A binder for the archaeal 30S ribosomal protein S24e faces a mixed chemical problem. The site combines exposed hydrophobic side chains on strands, loops and helices with acidic and basic residues, so an antibody has to cover greasy surface without stranding nearby charges.

Target sequence: MNIKILEEVESKLLGIKRLVLEVDHANSATPKREDIKNHIVKKYSVESNLVAVRNIFTNFGMNTSKVIVNIYNNEKDLKFLEPPKGKKVEAKKAA

Starting antibody Fv: VH: EVQLLESGPGLVKPSQTLSLTCTVSGGSVSSGGYFWSWIRQHPGKGLEWIGYILYGRGAEYNPSLKSRVAMSVDTSKNQFSLTLSSVTAADTAVYYCARLDPQGQESDIWGQGTLVTVSS VL: DIQMTQSPSSLSASVGDRVTIACRASQSFTLFLNWYQQKPGKAPKLLIYAVDILESGVPSRFSGSGSGTDFTLTISSVRPEDFATYFCQQSLRLPFTFGQGTKVDIK

In silico complex, binder last:
Amino acid sequence: MNIKILEEVESKLLGIKRLVLEVDHANSATPKREDIKNHIVKKYSVESNLVAVRNIFTNFGMNTSKVIVNIYNNEKDLKFLEPPKGKKVEAKKAA
Amino acid sequence: EVQLLESGPGLVKPSQTLSLTCTVSGGSVSSGGYFWSWIRQHPGKGLEWIGYILYGRGAEYNPSLKSRVAMSVDTSKNQFSLTLSSVTAADTAVYYCARLDPQGQESDIWGQGTLVTVSS
Amino acid sequence: DIQMTQSPSSLSASVGDRVTIACRASQSFTLFLNWYQQKPGKAPKLLIYAVDILESGVPSRFSGSGSGTDFTLTISSVRPEDFATYFCQQSLRLPFTFGQGTKVDIK
């Protein structure tokens, strides 16, 4: 599983660093949120409870996924600002 | 179902301050994670993002307007507001309030819009 | 700032036609590209977010695609209710910016 950072943007109002990842999982099972989280924890030297894996956009028939990850400054903000699962968890493509 | 409705004067004189209010119904302006936005559409032109506000955290503004714009939230009335100072004819537009989903940062709910004309 | 440029500015189509609208960004970016539909006298309505994800309630004849600087909205078989102006928007970096719009008219 290879992970590439495509975007890294700060949101001052949310107090987060937002990442867009490209995950290449050729020759591997579908990527798990835990594995993505562990990679980010190591790369950014942050506590795992400050990392939220938000959206995974998988291209059907392809071995790549796009993933949105938020890195928070504290767990209280993460719990407040990460809403219940919404419409963007699973991608739907038009015909 | 969340709905948004703009209110304010339709006519403002040059050099005065434009004030608009957006009333949120079916949801809360203080809900965590949503930004509350103002977007305007000039006659015969495209859309211009003015800024957004997150309750408890403050606002971000388009740099082109930031010296003249302020936004606020009133949780007791479930409203958020826009002021734009020192207006000119170039500020004539339809003003929309909108909810911004913070994950994809798309504007998923819009008010109906209100026309503001700046004229003597 | 990321500038968004749409082409064409207007087009005419007959019901049942395939309609394609292009949106080009001045800088490459990923994922945060949205499309809106606006009918005369109405607010814009979200159609597509994250390049290619349909908003709830949007018909499957609408689709989005693209990457880098080049993005496309497609209507596979245009219907009478699709005659409107369409806007793309980047929402990665402040200030958020819209394309100038593409008006789709009945032929």

All structures and outcomes here came from computational prediction, and none was measured. Numbering runs sequentially along each chain, not by an antibody scheme. Antibody residues are marked heavy or light, and unmarked residues belong to the target.

At the start, heavy CDR-H1 and CDR-H2 gathered around Leu13 and Leu14, while CDR-H3 reached Arg18 and Arg54. The light chain covered Val20, Phe57 and Ile68 and made polar contacts with Glu7.

## Design 1: heavy 60, 102, 103 and light 92

Heavy E60D, P102T and Q103D with light L92S were predicted to bind better than the start. Heavy Asp103 gave up glutamine's hydrogen bond to Asn70 for a salt bridge with Arg54. Heavy Thr102 kept the backbone hydrogen bond to Arg18 and added packing on Leu14, while heavy Asp60 stayed against Leu13. Light Ser92 traded packing on Glu7 and Val9 for a hydrogen bond to Glu7. Better polar pairing plausibly contributed, though no mutation was isolated. This became the best design so far.

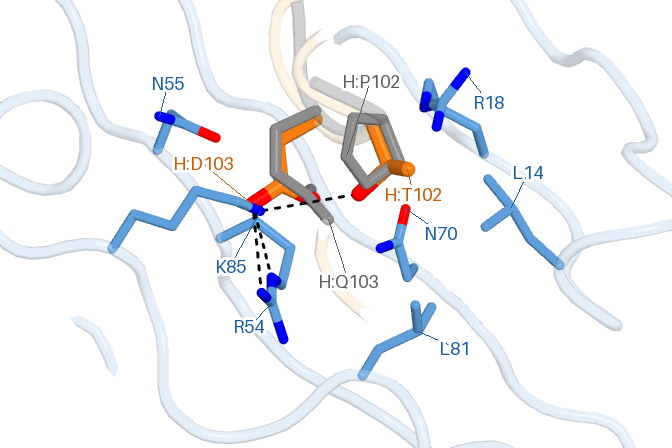
Heavy Q103D and P102T near Leu14, Arg18 and Arg54, with old side chains gray, new ones orange and target residues blue. The close-ups each come from a single predicted structure, whose polar contacts are dashed; some don't hold up in repeat predictions, and the text doesn't count them.

## Design 2: heavy 34 and light 32

Heavy Y34F plus light F32L was expected to hurt, and was dropped. Heavy residue 34 packed on Lys85 either way. Light Phe32 had covered Arg18, Val20 and Ile68, whereas leucine only grazed Arg18 and Ile68, and heavy Gln105 also lost Arg18. The broad ring probably filled this patch more completely.

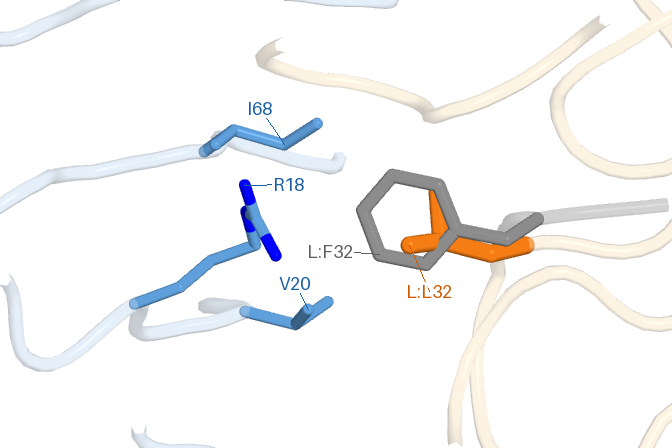
Light F32L beside Arg18, Val20 and Ile68.

## Design 3: heavy 102 and 103

With heavy T102S and D103M, predicted binding was worse. Methionine packed on Arg18, Arg54 and Leu81 and took over the backbone hydrogen bond to Arg18, but could form no salt bridge. Serine left Leu14 and bonded to the Leu81 backbone. Heavy Asp101 picked up Arg54, yet the rearranged loop apparently did not compensate, and design 1 stayed.

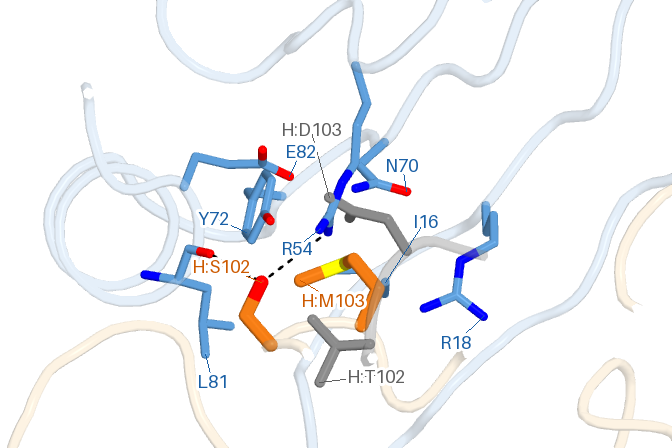
Heavy D103M and T102S with Arg18, Arg54 and Leu81.

## Design 4: heavy 34 and 60

Heavy Y34W and D60L left predicted binding about the same and were not kept. Tryptophan lay on Lys85 as tyrosine had, and leucine on Leu13 as aspartate had. Extra hydrophobic surface found no new partner at either position.

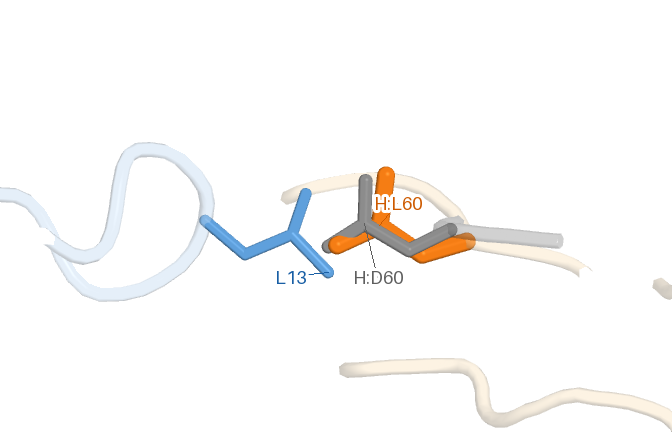
Heavy D60L next to Leu13.

## Design 5: heavy 100 and light 53

Heavy L100T and light I53E were expected to help, giving a new best design so far. Heavy residue 100 had no stable target contact before or after. Light Glu53 still packed on Phe57 but no longer on Lys93. Elsewhere, light Tyr49 reached Phe57 and the heavy Asp103 backbone bonded to Arg18, while heavy Gln105 let go of Arg18. An acid may suit the lysine-rich tail nearby, but it gained no salt bridge, and the contacts did not clearly explain the gain.

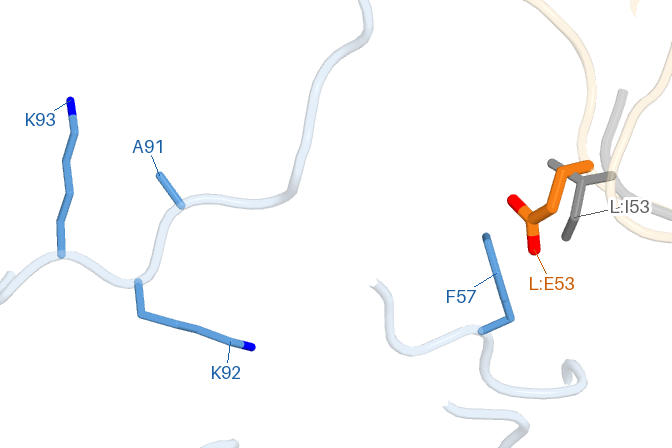
Light I53E near Phe57, Lys92 and Lys93.

## Design 6: heavy 57, 103 and light 30, 55

The combination of heavy R57G and D103T with light T30S and E55Q was predicted to bind worse. Heavy Arg57 had packed on Leu13, bonded to the Leu13 and Leu14 backbone and paired with Asp77; glycine merely brushed Leu13. Heavy Thr103 offered Arg54 a hydrogen bond in place of salt bridges to Arg54 and Lys85. Light Ser30 kept its backbone bond to Glu7, and light Gln55 hardly met the target. The lost charge pairs were the likeliest cost, and design 5 stayed.

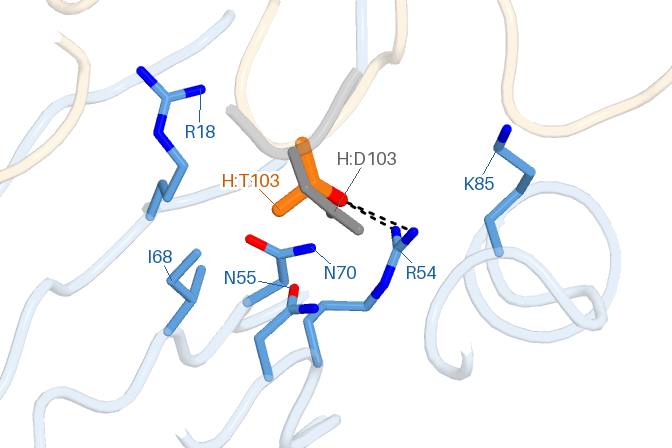
Heavy D103T among Arg54, Ile68 and Lys85.

## Design 7: heavy 34, 58, 101 and 102

Heavy Y34F, G58R, D101R and T102S were expected to hurt badly and were discarded. Heavy Asp101 had paired with Lys85, but arginine put a positive charge in that basic neighborhood and held no contact. Heavy Ser102 lost threonine's contacts with Leu14, Arg18 and Lys85. Heavy residues 34 and 58 were marginal throughout. The whole pose shifted, perhaps through charge repulsion and a loosened CDR-H3.

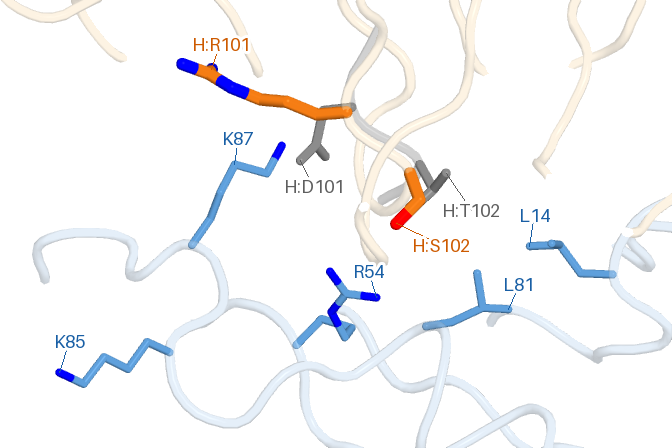
Heavy T102S and D101R with Leu14, Arg54 and Lys85.

## Design 8: heavy 105 and light 31, 32, 93

Predicted binding was far worse with heavy Q105L and light L31F, F32L and R93K, so none was kept. Light Phe31 covered the same residues as leucine had, but light Leu32 again fell short of the hydrophobic patch. Light Lys93 failed to reproduce arginine's salt bridge with Glu7, and light Thr30 lost its backbone bond there too. Heavy residue 105 only skimmed Arg18 in either form. Moving the ring along by one position apparently could not replace light Phe32.

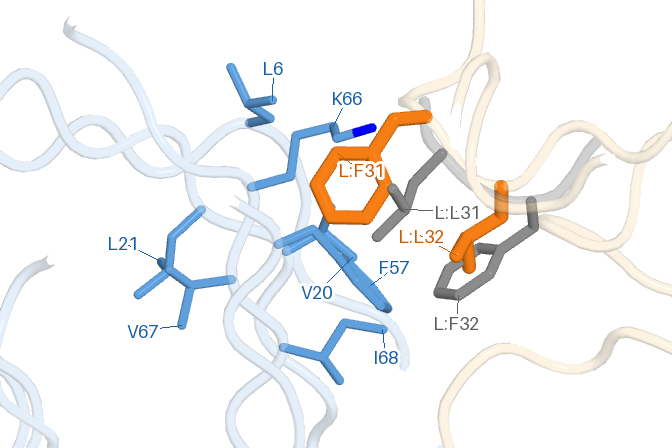
Light L31F and F32L against Val20, Phe57, Lys66 and Ile68.

## Design 9: light 55 and 96

Light E55Q and F96H made no appreciable difference to predicted binding. Neither position had a lasting target contact before or after, and the initial salt bridge from light Glu55 to Lys87 was already gone. Design 5 remained the best design so far.

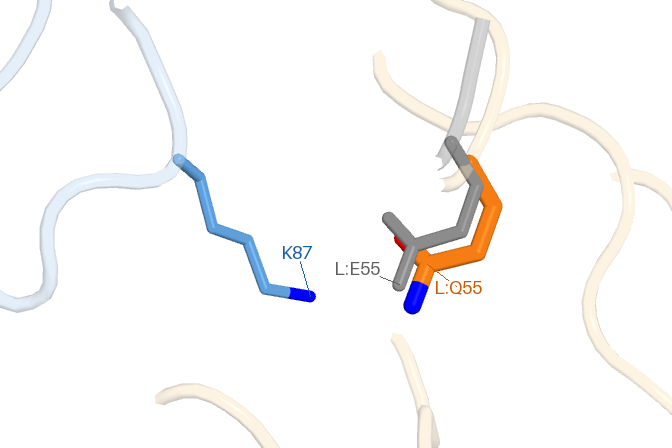
Light E55Q with Lys87.

## Design 10: heavy 32, 57, 59 and 103

Heavy G32W, R57N, A59I and D103H were predicted to bind far worse and were dropped. The complex could not be placed reliably, so the new contacts were unknown. The mutations removed the charges that had paired with Asp77, Arg54 and Lys85, and added bulk where small residues had grazed Phe80, Leu81 and Leu13. Either could have contributed.

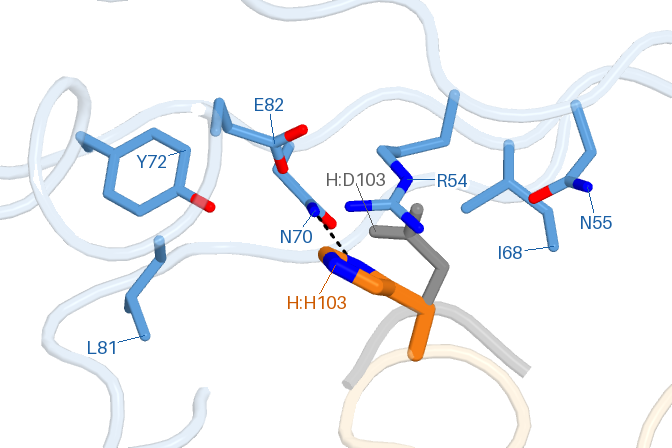
Heavy D103H with Arg54, Asn55 and Asn70.

## Design 11: heavy 104 and 106

Heavy G104T with E106P was predicted to bind better and became the best design so far. Threonine lightly touched Asn55, Phe57 and Ile68, where glycine had made no stable contact. Proline, like the glutamate by this stage, stayed off the target. Heavy Gln105 regained its hydrogen bond to Arg18 as the heavy Asp103 backbone lost one. These small changes explained little, but both mutations restrict backbone motion and may have steadied CDR-H3.

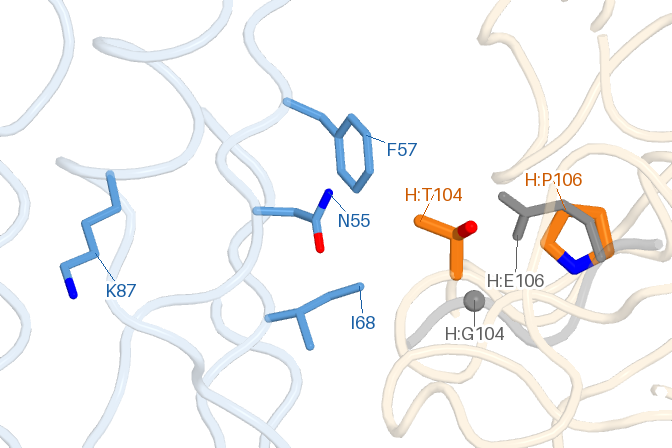
Heavy G104T and E106P with Asn55, Phe57, Ile68 and Lys87.

## Design 12: heavy 60 and 105

Two tyrosines, heavy D60Y and Q105Y, were expected to hurt considerably. Heavy Tyr105 packed on Leu14 and Arg18 instead of hydrogen bonding to Arg18, and heavy Tyr60 scarcely reached Leu13. Heavy Leu54 lost Leu13 and heavy Thr102 lost its backbone bond to Arg18, despite salt bridges gained to Lys85. The rings may have crowded their neighbors, and neither was kept.

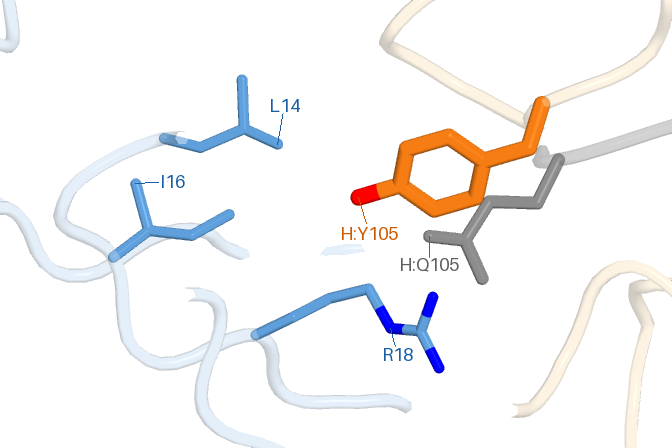
Heavy Q105Y beside Leu14, Ile16 and Arg18.

## Design 13: heavy 105 and light 55

For heavy Q105L and light E55Q, predicted binding was essentially unchanged, so design 11 stayed. Leucine gave up the hydrogen bond to Arg18, and light residue 55 remained out of contact. That bond therefore seemed dispensable, consistent with its loss in design 5.

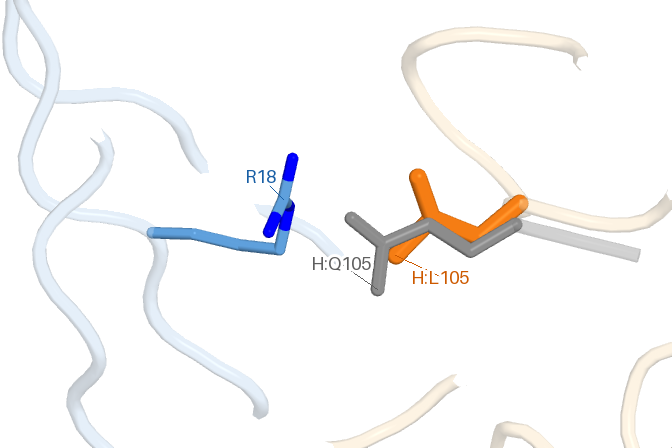
Heavy Q105L next to Arg18.

## Design 14: heavy 55 and 105

Heavy Y55W and Q105E were predicted to bind worse and were set aside. Tryptophan packed on Phe80 more fully than tyrosine had, and glutamate turned the Arg18 hydrogen bond into a salt bridge. These apparent gains did not explain the outcome. One possibility is that removing water from the carboxylate cost more than the pairing returned.

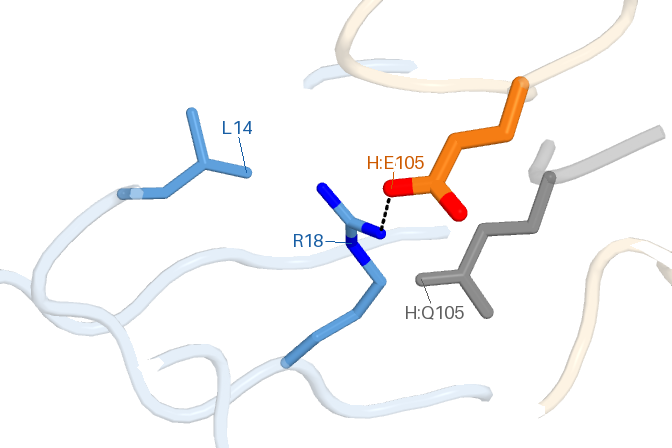
Heavy Q105E near Leu14 and Arg18.

## Design 15: heavy 57 and light 31, 49, 93

Heavy R57K together with light L31I, Y49S and R93N was expected to hurt. Lysine kept the Asp77 salt bridge and Leu13 packing, but lost Phe80 and the hydrogen bond to the Leu13 backbone. Light Ser49 lost Phe57 and light Asn93 lost Glu7, while light Ile31 preserved leucine's packing. The cost may have been shared among these losses, and design 11 stayed.

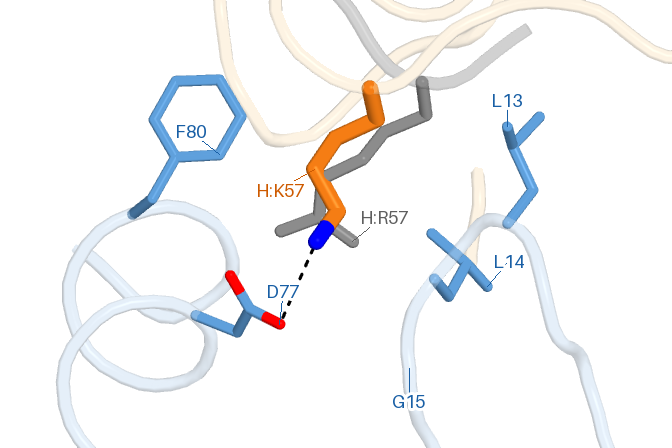
Heavy R57K with Leu13, Leu14, Asp77 and Phe80.

## Design 16: heavy 104 and light 30

A much worse binding prediction followed heavy T104Y and light T30I. Tyrosine bonded to Asn55 and packed on Asn55, Phe57 and Ile68, but light Tyr49 and Ala50 both lost Phe57. Light Ile30 kept the backbone bond to Glu7 and exchanged Leu6 for Val20. The larger ring may have displaced the light chain from Phe57. Neither mutation was kept.

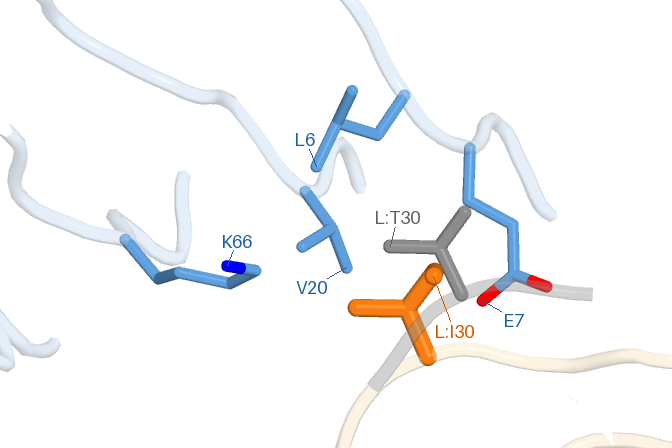
Light T30I among Leu6, Glu7, Val20 and Lys66.

## Design 17: heavy 60, 102, 103 and light 53

Heavy D60E, T102F and D103Q with light E53Q were predicted to bind far worse and were discarded. Heavy Gln103 swapped the Arg54 salt bridge for the original Asn70 hydrogen bond. Heavy Glu60 and light Gln53 kept their packing. Heavy Phe102 added Leu81, but heavy Phe35, Tyr52 and Leu54 all lost Leu13, suggesting that its bulk pried that cluster away.

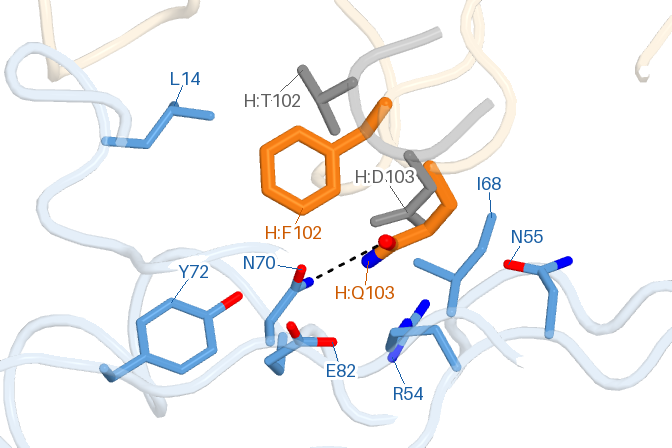
Heavy D103Q and T102F with Leu14, Arg54 and Asn70.

## What the predictions favor

Design 11 was the overall best, predicted to bind far better than the start and with a confidently modelled interface. It carried heavy E60D, L100T, P102T, Q103D, G104T and E106P, plus light I53E and L92S.

Final sequence: VH: EVQLLESGPGLVKPSQTLSLTCTVSGGSVSSGGYFWSWIRQHPGKGLEWIGYILYGRGADYNPSLKSRVAMSVDTSKNQFSLTLSSVTAADTAVYYCARTDTDTQPSDIWGQGTLVTVSS VL: DIQMTQSPSSLSASVGDRVTIACRASQSFTLFLNWYQQKPGKAPKLLIYAVDELESGVPSRFSGSGSGTDFTLTISSVRPEDFATYFCQQSSRLPFTFGQGTKVDIK

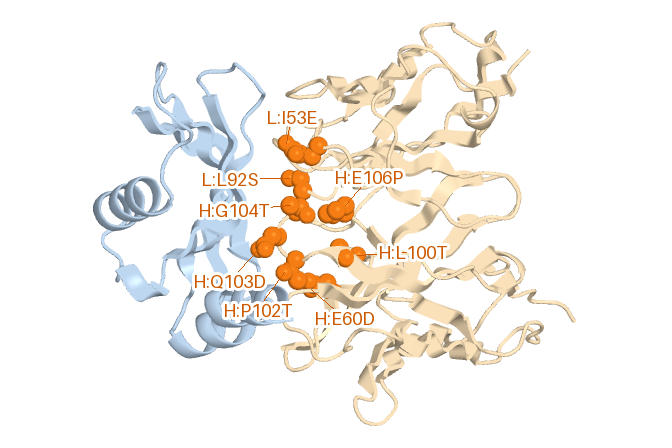
The final complex, with the target pale blue, the binder pale orange and side chains that differ from the start as orange spheres.

Because mutations always came in groups, the preferences at single positions are inferences. The predictions favored covering two hydrophobic patches. Heavy Phe35, Tyr52 and Leu54 surrounded Leu13, with compact heavy Thr102 on Leu14. Across Val20, Phe57 and Ile68, they favored an aromatic ring at light 32, supported by light Leu31 and Tyr49.

Around these patches, they favored an acid at heavy 103 for Arg54, arginine at heavy 57 for Asp77 and the Leu13 backbone, and arginine at light 93 for Glu7. Backbone hydrogen bonds from heavy 102 to Arg18 and light 30 to Glu7 completed the interface, while light 55 and 96 and the hydrogen bond from heavy 105 seemed to matter little.

The predictions argued against shrinking light 32, removing those charge pairs, placing a positive charge at heavy 101, or adding aromatic bulk at heavy 102, 104 or 105. New contacts were poor bargains when they came with lost coverage of Leu13 or Phe57.